Mutating a nanobody against a Sphingomonas DUF6894 protein

The binder covers a mixed surface on a DUF6894 domain-containing protein from Sphingomonas: one face of a helix, the strands beside it, and a stretch of loops. Hydrophobic side chains lie between helix and strands, with acidic residues on either side. All structures and outcomes here come from computation, and no affinity has been measured.

Target sequence: MPRFYFDLYNGLGLTKDEEGQAAPDEGAARDLAIESIRSLLGDEVQGGELDLRGRVEIKRDTGEVVMQVRFDEAVSVRLPEESRHH

Starting nanobody (VHH): QVQLVQSGGGLVQAGGSLRLSCAASVRGLRIKIMGWYRQAPGKQRELVADISRGGSTNYADSGKGRFTISRDNAKNTVYLQMNRLKPEDTAVYYCHAFQEFVKPKHAWGQGTQVTVSS

Residues are numbered sequentially along each chain, not by an antibody scheme. Each mutant is built on and compared with the best design so far, called the incumbent.

1. K103R, in CDR3, is predicted to improve binding. The lysine forms a salt bridge with target E19 and hydrogen bonds to Q21 and the G20 backbone, but it also sits near the positive charge of target R3. Arginine keeps the E19 and G20 interactions, gives up Q21, is no longer close to R3, and adds a salt bridge to D17. Its broad guanidinium group probably suits this acidic loop better. This mutant becomes the incumbent.

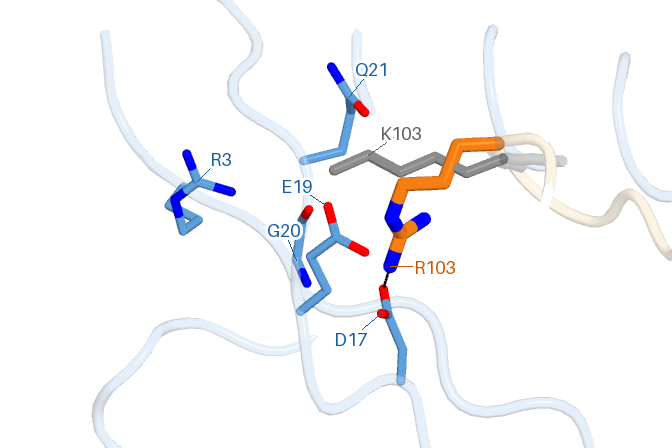
K103R is shown beside target R3, D17, E19, G20 and Q21, with the old side chain in gray, the new one in orange and the target's residues in blue. The close-ups each come from a single predicted structure, whose polar contacts are dashed; only those that persist from model to model count as bonds in the text.

2. R103G scores far below the incumbent. Glycine has no side chain to pair with target D17 and E19, and it may also loosen CDR3. The mutant has no reliably placed complex, so its contacts cannot be read.

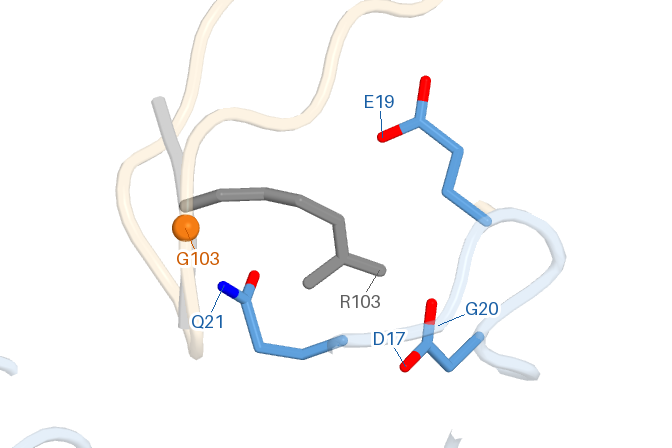
R103G is shown with target D17, E19, G20 and Q21.

3. I31P/R53Q, in CDR1 and CDR2 respectively, comes out ahead in the prediction. Position 31 has no consistent target contact before or after. In the incumbent, R53 only grazes target D43, E44, G47 and E49, whereas Q53 rests against D43. Elsewhere, binder L29 now packs against target L8, and binder R30 loses its salt bridge to target E44. Proline might reshape CDR1, or glutamine might fit better, but neither is tested alone. Both mutations are carried forward with K103R.

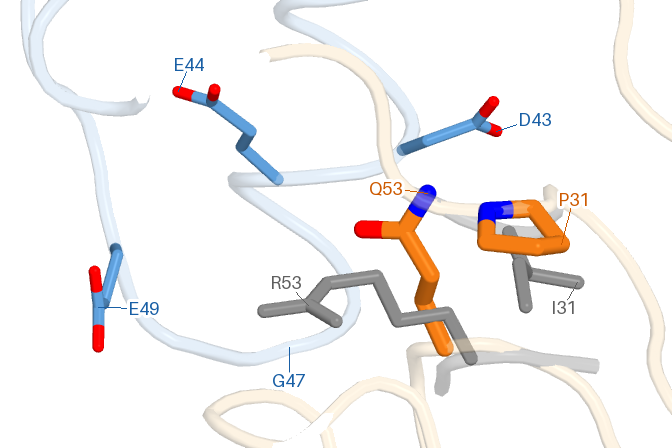
R53Q and I31P are shown with target D43, E44, G47 and E49.

4. With R27L in CDR1, predicted affinity is essentially unchanged. The hydrogen bond to target T15 comes from the binder's backbone, so leucine makes it just as arginine does. Binder L29 picks up contacts with target T15 and L40, without a clear benefit. The incumbent stays.

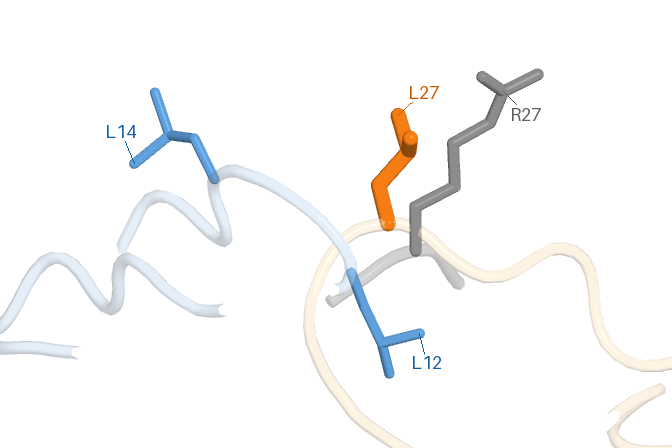
R27L is shown with target L12 and L14.

5. R103L is predicted to weaken binding greatly. Leucine lies against target E19 and Q21, but it cannot replace arginine's salt bridges to D17 and E19 or its hydrogen bond to the G20 backbone. Neighboring binder V102 also loses touch with target L32. Hydrophobic bulk seems a poor substitute for charge on this acidic loop.

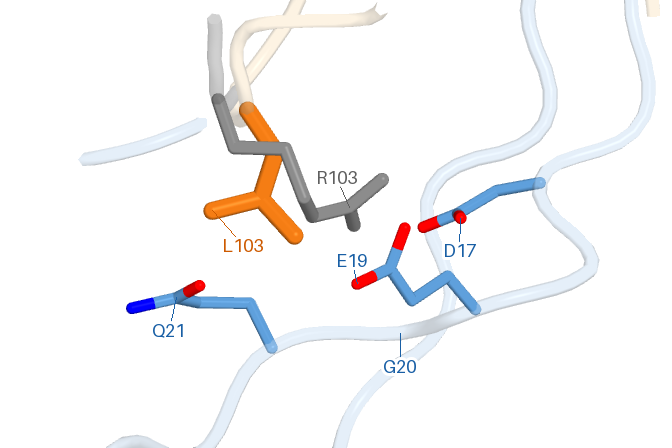
R103L is shown with target D17, E19, G20 and Q21.

6. R30Y/F101L, spanning CDR1 and CDR3, comes out far behind in the prediction. In the incumbent, R30 only brushes target L12, while F101 nestles among target L8, S36, I37, L40 and V56. The mutant's binding mode is too uncertain to describe. Losing the aromatic ring from that hydrophobic site is the likelier cause, but the tyrosine could also contribute.

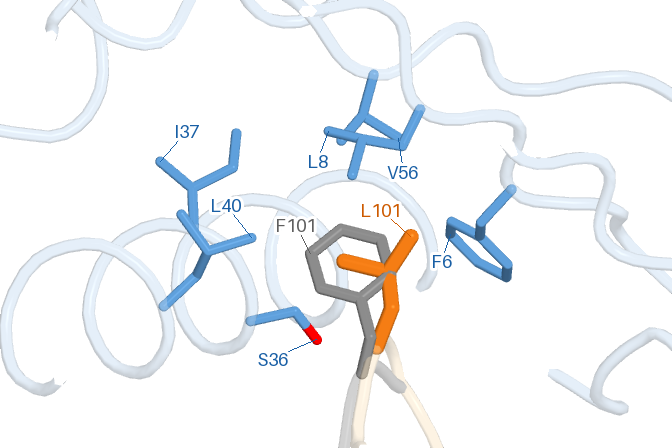
F101L is shown with target F6, L8, S36, I37, L40 and V56.

7. R27W/L29I, both in CDR1, scores level with the incumbent. Tryptophan makes only glancing contact with target L12, and the backbone hydrogen bond from position 27 to T15 is gone. Isoleucine keeps leucine's contact with target L8 and also reaches L40, as suits a conservative hydrophobic swap. The effects may be small or may cancel, and neither mutation is kept.

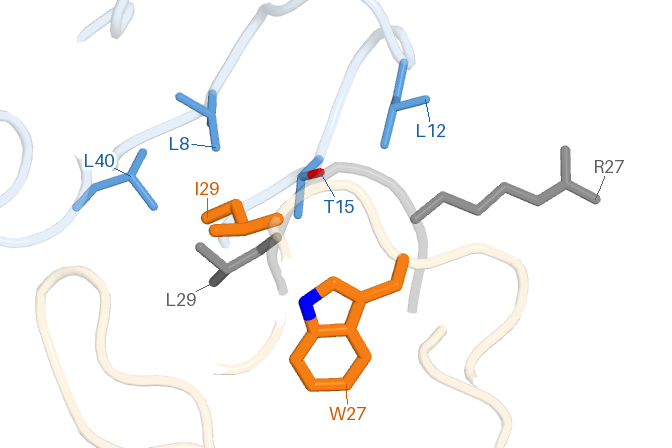
L29I and R27W are shown with target L8, L12, T15 and L40.

8. Predicted affinity decreases with K32T in CDR1. The lysine lies against D43 on the target helix and forms a salt bridge with it. Threonine still touches D43, but offers a neutral hydrogen bond instead. Binder L29 gains contact with target L40, which does not make up the difference. The likely lesson is that this aspartate prefers a charged partner.

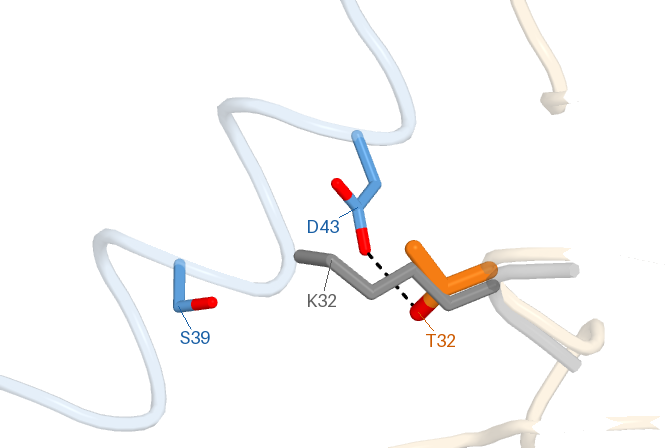
K32T is shown with target S39 and D43.

9. G54Y, in CDR2, is predicted to impair binding. Glycine just skims target Q46 and G47 at the end of the helix. Tyrosine packs against Q46, and binder L29 gains contact with target T15. These added contacts do not explain the drop, and G54 is retained.

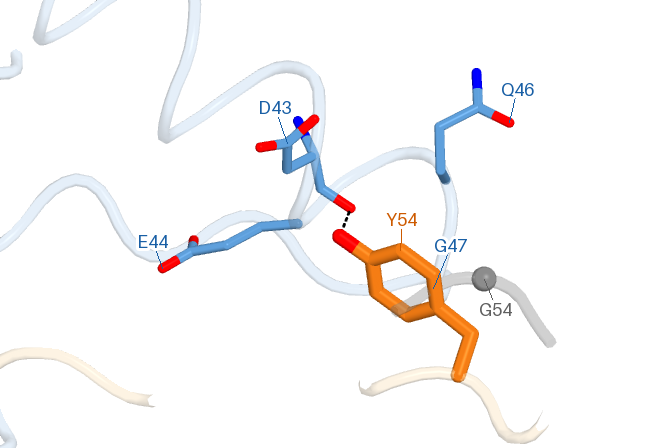
G54Y is shown with target D43, E44, Q46 and G47.

10. G54S scores below the incumbent. Serine, like tyrosine, turns glycine's light touch into packing against target Q46. Since such a small side chain also costs something, bulk alone is an unlikely explanation. The CDR2 turn may need a backbone shape that glycine adopts most easily.

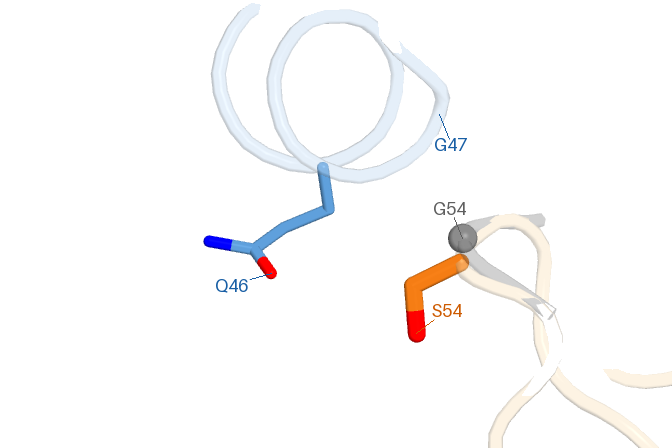
G54S is shown with target Q46 and G47.

11. For G28D/K32Q, both in CDR1, predicted affinity decreases sharply. Aspartate keeps glycine's backbone hydrogen bond to target N10, and it packs against and hydrogen bonds to T15. However, binder R27 loses its own backbone bond to T15. Glutamine stays against target D43 but trades the salt bridge for a hydrogen bond, much as threonine does. That lost charge pair plausibly contributes, as may an acid brought to an already acidic target, but their shares cannot be separated.

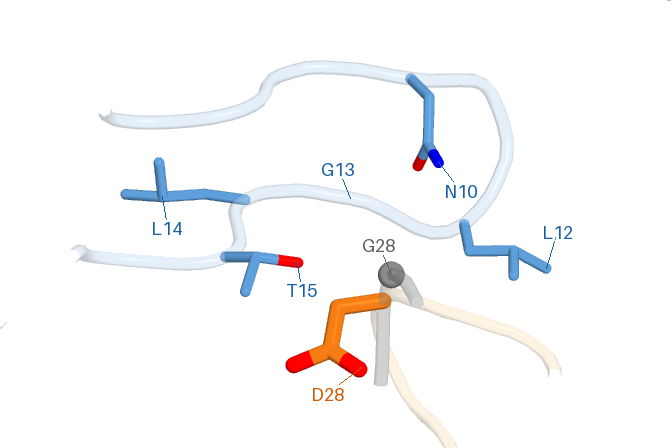
G28D is shown with target N10, L12, G13, L14 and T15.

12. R27K leaves predicted binding about where it was. Lysine preserves both the positive charge and the backbone hydrogen bond to target T15. Taken with the leucine result, this suggests that the side chain here matters little. The incumbent keeps R27.

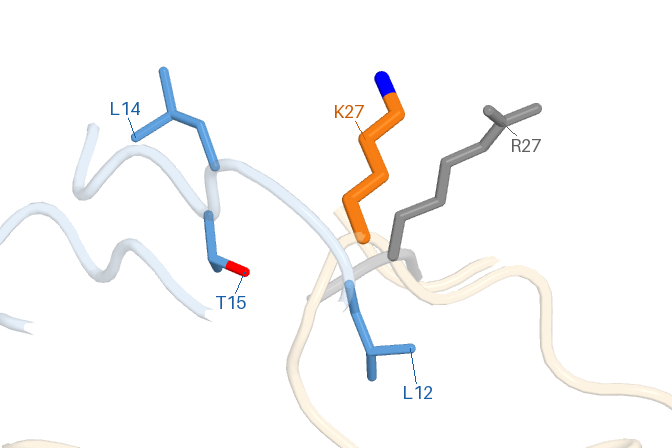
R27K is shown with target L12, L14 and T15.

13. L29Q/R103G, in CDR1 and CDR3, is predicted to impair binding severely. It puts a polar amide where leucine meets target L8, and it removes the arginine that pairs with target D17 and E19. No dependable docking emerges. R103G already does this on its own in an earlier incumbent, so little can be concluded about L29Q.

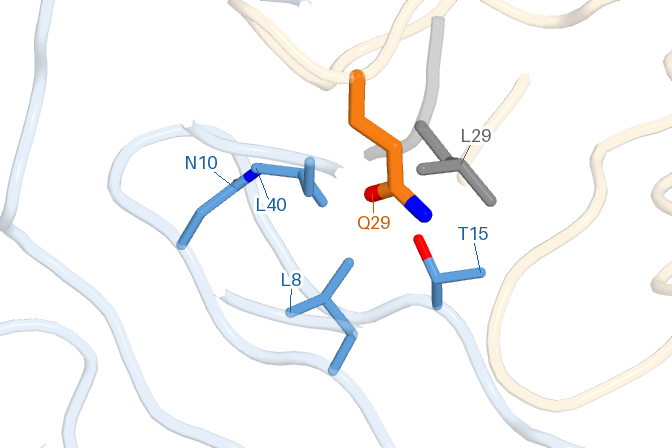
L29Q is shown with target L8, N10, T15 and L40.

14. F101I, in CDR3, comes out far behind in the prediction. Phenylalanine packs between the target's helix (S36, I37, L40) and its strands (L8, V56), and with isoleucine the complex cannot be placed with confidence. Because this is a single mutation, it shows that hydrophobicity alone is not enough here in the model. The site probably needs the ring's reach and flat shape, which also fits the result for the mutant containing F101L.

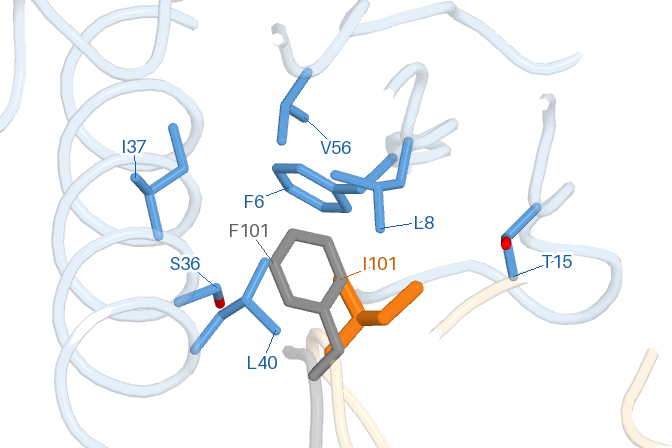
F101I is shown with target F6, L8, T15, S36, I37, L40 and V56.

15. R103S is predicted to weaken binding. Short, neutral serine hardly reaches target E19 and G20, and the salt bridges to D17 and E19 disappear. The penalty is smaller than for glycine or leucine, perhaps because serine neither loosens the backbone as much nor puts a greasy group against the acids. All of these replacements lack arginine's charge.

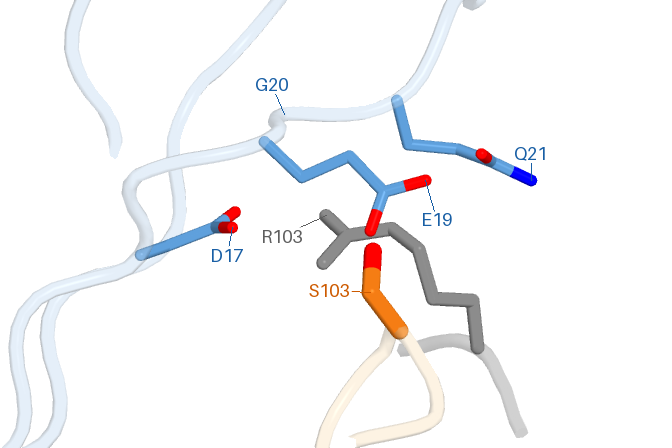
R103S is shown with target D17, E19, G20 and Q21.

16. G54H, in CDR2, scores below the incumbent. Histidine packs against target Q46 and G47, which glycine only skims, while binder Q53 loses its contact with target D43. Tyrosine and serine fall behind without that loss, so a preference for glycine in the turn remains the simpler inference.

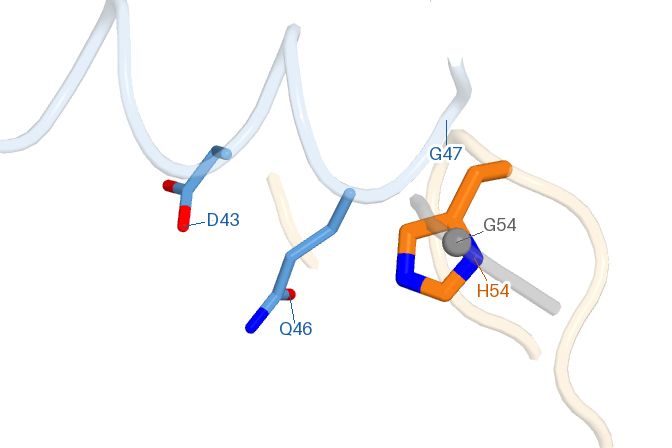
G54H is shown with target D43, Q46 and G47.

The best design overall is I31P/R53Q/K103R. It scores far above the starting nanobody, although its predicted interface is only moderately confident.

Final sequence: QVQLVQSGGGLVQAGGSLRLSCAASVRGLRPKIMGWYRQAPGKQRELVADISQGGSTNYADSGKGRFTISRDNAKNTVYLQMNRLKPEDTAVYYCHAFQEFVRPKHAWGQGTQVTVSS

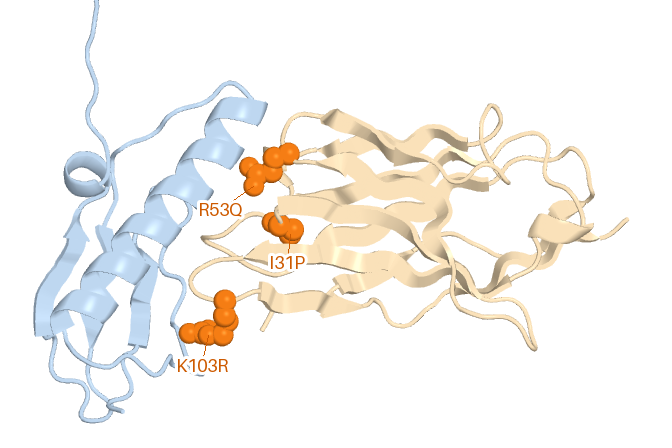
The whole final complex is shown with the target in pale blue, the binder in pale orange and the side chains that differ from the start as orange spheres.

The predictions favor an interface centered on CDR3. Binder position 101 wants phenylalanine in the hydrophobic site between the target's helix and strands. Position 103 wants a long, positive side chain, with arginine ahead of lysine, for target D17 and E19. Between them, V102 packs against target F6, Q21 and L32 and makes a backbone hydrogen bond to S36, though it is never varied.

Around that core, the predictions favor lysine at binder position 32 for target D43, glycine at 54, and P31 with Q53 as a pair. Leucine at 29 supplies hydrophobic contact with target L8, and isoleucine appears tolerated alongside R27W. Binder positions 27 and 28 meet target T15 and N10 through their backbones, and 27 accepts varied side chains.

On this evidence, avoid smaller aliphatic residues at 101, neutral residues at 103 or 32, and adding a side chain at 54, where extra contact comes with weaker predicted binding.